The target is the Escherichia coli transcriptional regulator PuuR: MSDEGLAPGKRLSEIRQQQGLSQRRAAELSGLTHSAISTIEQDKVSPAISTLQKLLKVYGLSLSEFFSEPEKPDEPQVVINQDDLIEMGSQGVSMKLVHNGNPNRTLAMIFETYQPGTTTGERIKHQGEEIGTVLEGEIVLTINGQDYHLVAGQSYAINTGIPHSFSNTSAGICRIISAHTPTTF

The starting design is a 94-residue minibinder: SKTIPELLEKEKDNPAVKKYVKYFKDIIKEILKEAGEQFKDLIDEFNIDDDDVDWDVEDIIKAIKKVSERQNKDVLIQLTIALLILLRYALAMQ

Structure prediction before any mutation:
């Protein structure tokens, strides 16, 4: 069997043993077979993310915690330079992310720039919170079909699990700084 | 500033990153499925549910670019952070 995918076997075996669990007991608790756990721990099969999540729930870990670098202490990056921000946006909406991929960081910040006539697109339900402040220009925030007009100096706080979107219906640029939680998956 | 496609392009021939390609694919799949019906067309376009389709790093880059075109802030935040975490992990394991 190829191990060209994820090869987490040794780490999963160590975590299971630290929990005091046999492969059989871990199988019972996760809903997997004993053979499946043995095969995964030997790196003979690359488990799907959903299978890995089932095991990690038994062991009390999130995917983000599992993907942390346990043998390389994460050195603090206190100052994040403009060149290190990750641009996520396109088509007249710039969204520059302040998050360097540290799995232990639960907050993200975004510098947002909306050209005139642009929208963040479709409404989507996502569990979480967002706060933000309009730094320049104006924006229309739509929450569950209801519009809220914000101008520079105004702030918002929303539950991102409720349908929402942002639209710059003005003739000028809108700039927003926003913070988001959670960032784990 | 950088983009996730640019970061992955630099690593497209990196064996450590190639080893985790199915993981990148699975994460995109889970995020799009959680985001709901409005992304079903992308799931179908890329055959993300088909485990028999082998992806390479370029396929991941193409999928990210198509998702980004939707300008969905919540999906983009979740996707970008998850892919950054996974990329850092893959590079640390080399």

The binder's helix 5 lies across a largely hydrophobic surface that includes target F67, M88, L97, I110 and F185, with binder K73 pairing with target E112 and E130. Helix 2 meets target L6 and I49, and the binder's N-terminal loop runs beside target L85 and E87. Below, residues belong to the binder unless labelled as the target's. Every structure and binding effect described here is a computational prediction, not a measurement.

## Mutant 1

Is S1Y+K19H+F39Y positive, negative or null for affinity?

Result: Null, the prediction suggests. At the N-terminus, Y1 rests against target E87 and K96. In helix 2, H19 touches target L6 but gives up lysine's backbone hydrogen bond to target G5. Position 39 in helix 3 stays off the interface. Gains and losses may cancel, and the starting design is kept.

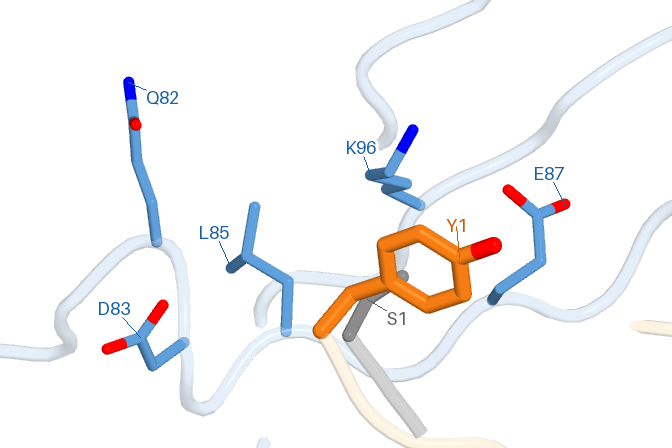
S1Y near target E87 and K96, with the old side chain gray, the new one orange and target residues blue. These views use one predicted model apiece and draw its polar contacts as dashes; the discussion ignores those that don't recur across predictions.

## Mutant 2

Does K2L+Y20V+Y23L+Y89R leave binding increased, decreased or unchanged?

Result: Predicted binding is about unchanged. Uncharged L2 loses the salt bridge to target D84. In helix 2, the smaller V20 no longer reaches target L6, and L23 trades target I49 for F67. In helix 5, R89 forms salt bridges with target D3 and E69, perhaps compensating. Nothing is carried forward.

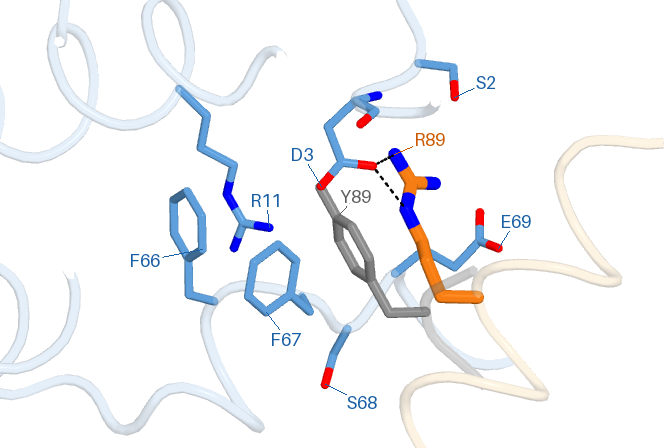
Y89R with target D3, F67 and E69.

## Mutant 3

What is your verdict on K2R+L76M+Y89T: a help, a hindrance or neither?

Result: Neither, as modelled. R2 keeps its backbone hydrogen bonds but loses the salt bridge to target D84. Flexible M76 in helix 5 reaches target M95 as well as M88, while T89 exchanges tyrosine's ring packing for a hydrogen bond to the backbone of target F67. The starting design stays.

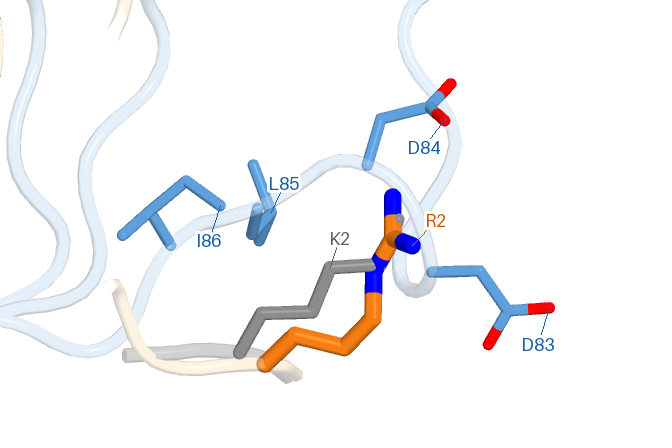
K2R beside target D83, D84, L85 and I86.

## Mutant 4

Does Q38E+Y89W improve recognition of the target?

Result: No; predicted recognition is essentially unaffected. E38 in helix 3 lacks glutamine's amide donor and loses the hydrogen bond to the backbone of target R123. W89 keeps target F67 and reaches P8, but leaves target L6 and S68. Neither mutation is retained.

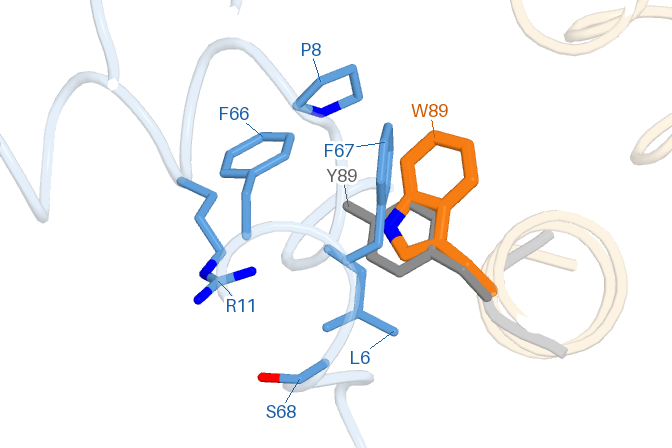
Y89W among target L6, P8, F67 and S68.

## Mutant 5

What would you expect from S68N+D74N+T80V+R88H?

Result: Expect roughly unchanged binding. Position 68 in helix 4 still only grazes the target. In helix 5, N74 removes a negative charge near target E130 while preserving the hydrogen bond to target H164. Any benefit may be offset as V80 loses target I86 and L97, and H88 loses arginine's salt bridges. The starting design remains the best design so far.

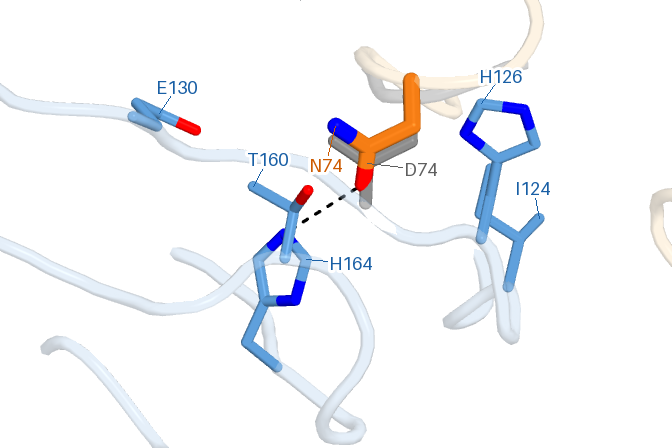
D74N with target I124, E130 and H164.

## Mutant 6

How would you rate A63V+A82K+Y89R for affinity: positive, negative or null?

Result: Most likely null, by prediction. Position 63 in helix 4 makes no lasting contact either way. The binder shifts, and K82 in helix 5 meets target S68 where alanine met target F185. R89 hydrogen-bonds to the target backbone but approaches positively charged target R11, a possible cost. These mutations are dropped.

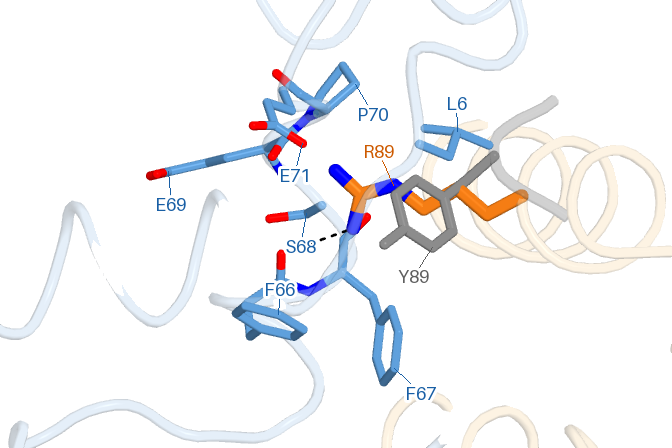
Y89R with target F66, F67, E69 and P70.

## Mutant 7

Is binding increased, decreased or unchanged by K73V+A82W?

Result: About unchanged in the computation. V73 cannot form lysine's salt bridges to target E112 and E130. The large W82 ring adds target L63, S64 and T184 to alanine's contact with target F185. New packing may repay the lost charge pairing, though neither mutation is tested alone. Neither is kept.

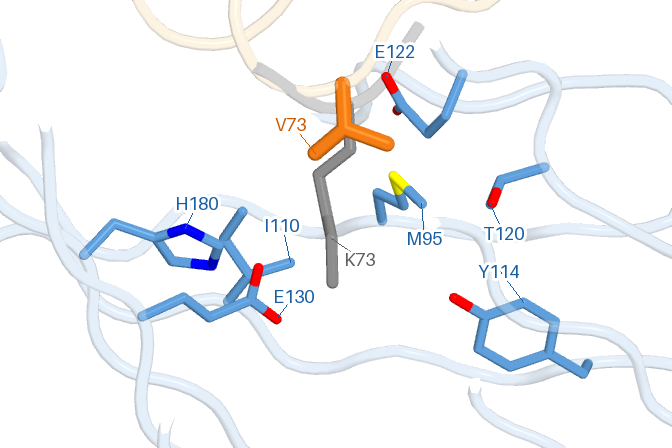
K73V among target M95, T120, E122 and E130.

## Mutant 8

Is D26M+A35I+I85H a help, a hindrance or neither for binding?

Result: A slight hindrance is predicted. In helix 2, M26 gains target L52 and L63 but loses the hydrogen bond to the backbone of target I49, while I35 meets target H126 instead of I124. In helix 5, H85 puts a polar ring against target F67, and the binder shifts. That patch may prefer isoleucine, but the cause is not isolated. The starting design stands.

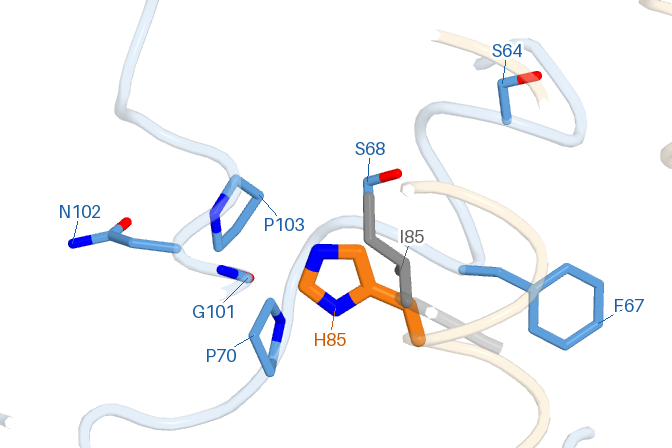
I85H with target F67, S68, G101 and P103.

## Mutant 9

Does Q71L+N72K+A82Y+I85W confer better recognition?

Result: No, predicted recognition worsens. In the loop before helix 5, L71 loses touch with target V93 and T120, and K72 loses the hydrogen bond to the backbone of target E122. Y82 and W85 both reach target L63 and P103. The binder shifts, and K73 loses packing against target E112 and F166, so the neighbouring large rings may be displacing the helix. The mutant is discarded.

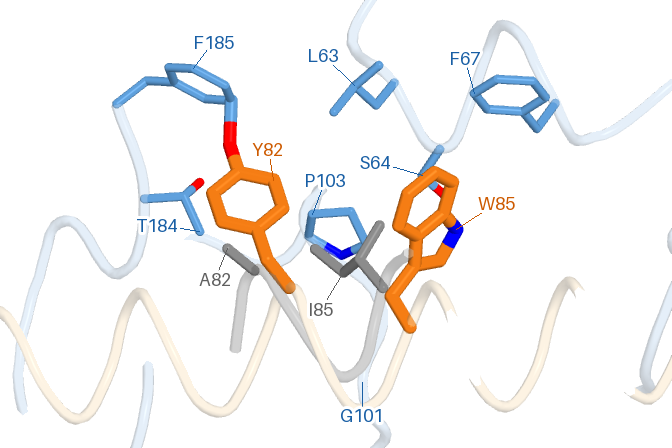
I85W+A82Y with target L63, F67, P103 and F185.

## Mutant 10

What should happen to binding with N72Y+Y89L?

Result: Expect little change. Y72 lies along target G121, E122 and R123, replacing asparagine's hydrogen bond with ring packing. The smaller L89 keeps target F67 but loses L6 and S68, apparently a tolerable trade. The starting design is again retained.

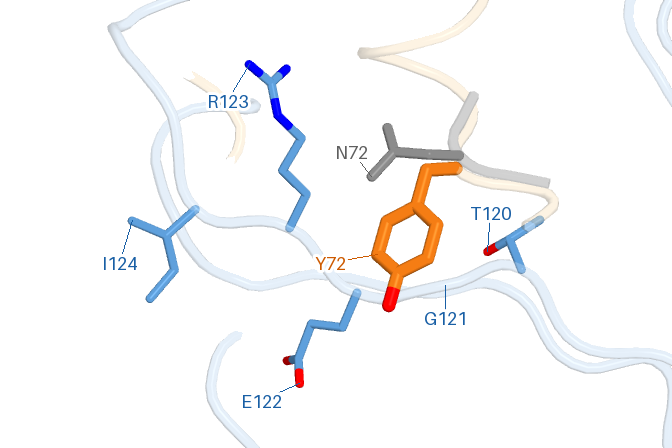
N72Y beside target G121, E122 and R123.

## Mutant 11

Would you rate Y23W+R70K+M93Q positive, negative or null for affinity?

Result: Slightly positive, the prediction suggests. Where tyrosine touched target L6 and I49, W23 sits among target P8, P47, I49, L52 and F67 and hydrogen-bonds to the backbone of target P47. An indole suits such a pocket, offering a broad nonpolar face and an NH donor. K70 in helix 4 and Q93 in helix 5 only brush the target, so W23 is a plausible but unproven cause. All three mutations enter the best design so far.

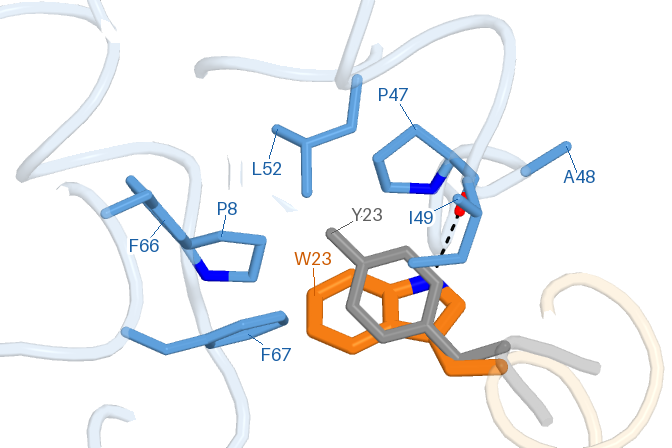
Y23W among target P8, P47, I49, L52 and F67.

## Mutant 12

Added to that design, does D26E+Q71L+D74H+Y89F leave binding increased, decreased or unchanged?

Result: Predicted binding is increased. E26 preserves aspartate's contacts with target A48 and I49. L71 gives up glutamine's side-chain hydrogen bonds and rests on hydrophobic target V93 and M95. H74 loses the hydrogen bond to target H164, but meets target H126 and T160 and removes the negative charge near target E130. F89 adds target P8 alongside F67. Better nonpolar packing and less repulsion may both contribute. All four mutations are carried forward.

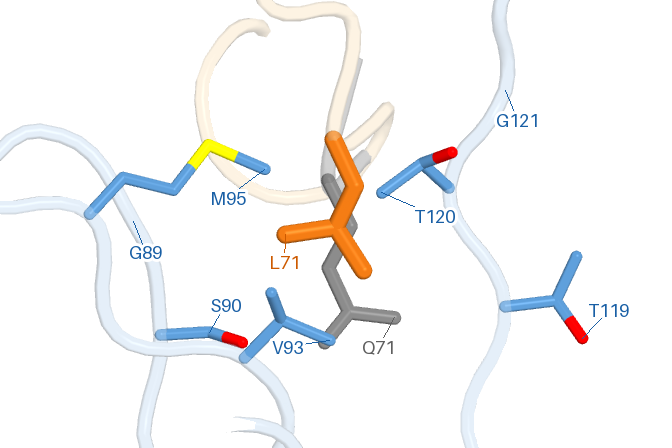
Q71L with target S90, V93, M95 and G121.

## Mutant 13

What is your verdict on T3S+E30M: a help, a hindrance or neither?

Result: A slight help, as modelled. S3 in the N-terminal loop touches target E87 just as threonine did. In helix 2, M30 trades glutamate's hydrogen bond to target Q53 for contact with target L63 and F185, whose nonpolar surfaces probably suit methionine. Both mutations join the best design so far.

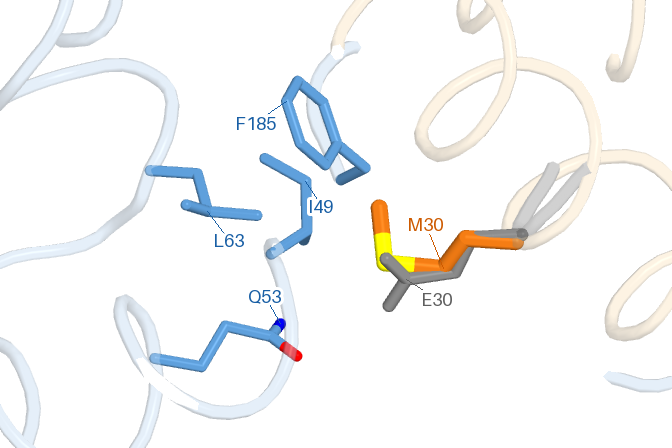
E30M with target Q53, L63 and F185.

## Mutant 14

Does E34D+H74D+Q78H+F89L improve recognition of the target?

Result: No, computed recognition worsens. Positions 74 and 78 in helix 5 both lose their hydrogen bonds to target H126, with D74 now against target I124 and T160 and H78 bonding to the backbone of target P182. L89 leaves target P8 for L6 and E69. D34 in helix 2 gains a hydrogen bond to target H126, apparently too little to compensate. Mutant 13 remains the best design so far.

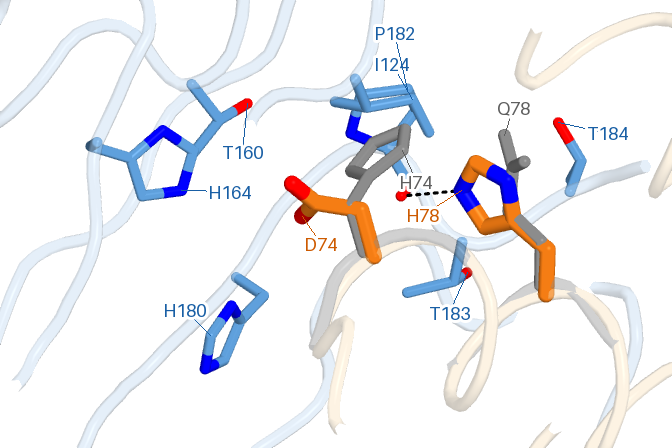
H74D+Q78H with target I124, T160, P182 and T183.

## Mutant 15

What would you expect if W23E+Q38E+H74D+L86F were applied?

Result: Expect roughly unchanged binding. E23 gives up most of the tryptophan pocket, retaining target I49 and gaining a hydrogen bond to the backbone of target L6. E38 and D74 bring negative charges near target E122 and E130, respectively, while F86 in helix 5 touches target F67 as leucine did. These contacts do not explain why the design holds up. The mutations are not kept.

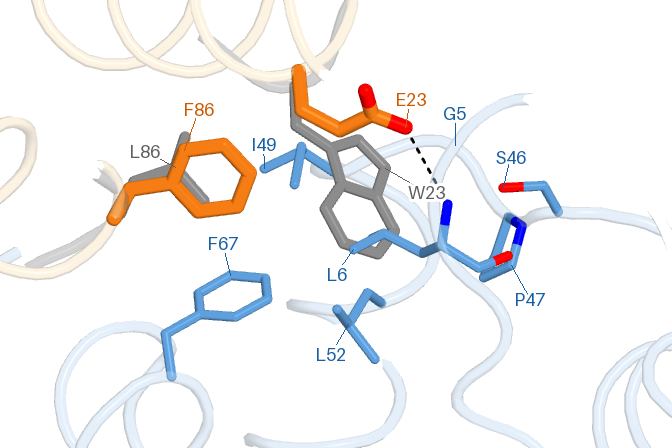
W23E+L86F with target L6, P47, I49 and F67.

## What the target wants

The best design overall is mutant 13, predicted to bind far better than the start and carrying T3S+Y23W+D26E+E30M+R70K+Q71L+D74H+Y89F+M93Q: SKSIPELLEKEKDNPAVKKYVKWFKEIIKMILKEAGEQFKDLIDEFNIDDDDVDWDVEDIIKAIKKVSEKLNKHVLIQLTIALLILLRFALAQQ

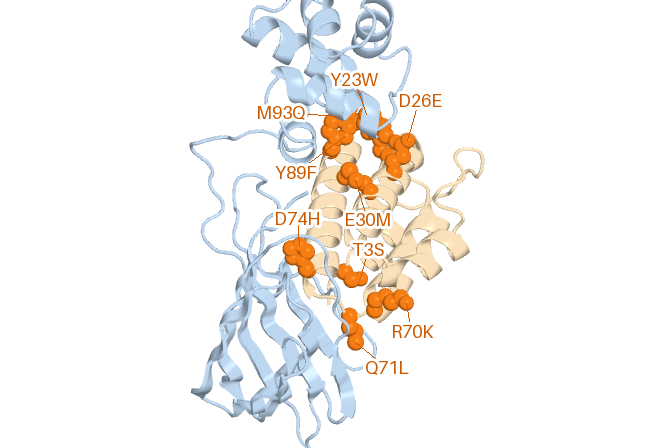
The final complex, with the target pale blue, the binder pale orange and side chains that differ from the start as orange spheres.

The predictions favor a mostly nonpolar face on helix 5: L76, I77, T80 and I81 cover target M88, L97 and I110, while I85, L86 and F89 surround target F67. Position 89 tolerates many side chains. Hydrophobic additions nearby accompany the gains, namely W23 beside target P47 and L52, M30 on target L63 and F185, and L71 on target V93 and M95. None is tested alone, W23 is replaced in one combination without clear cost, and L71 also appears in a poorer mutant.

At the polar end of the site, the favored arrangement has K73 pairing with target E112 and E130, and H74 and Q78 hydrogen-bonding to target H126, although K73 and H74 can each be replaced in some combinations. The predictions discourage giving up both the 74 and 78 bonds together, or putting a ring at position 85, especially beside another at 82. Both warnings rest on mutants with several changes at once.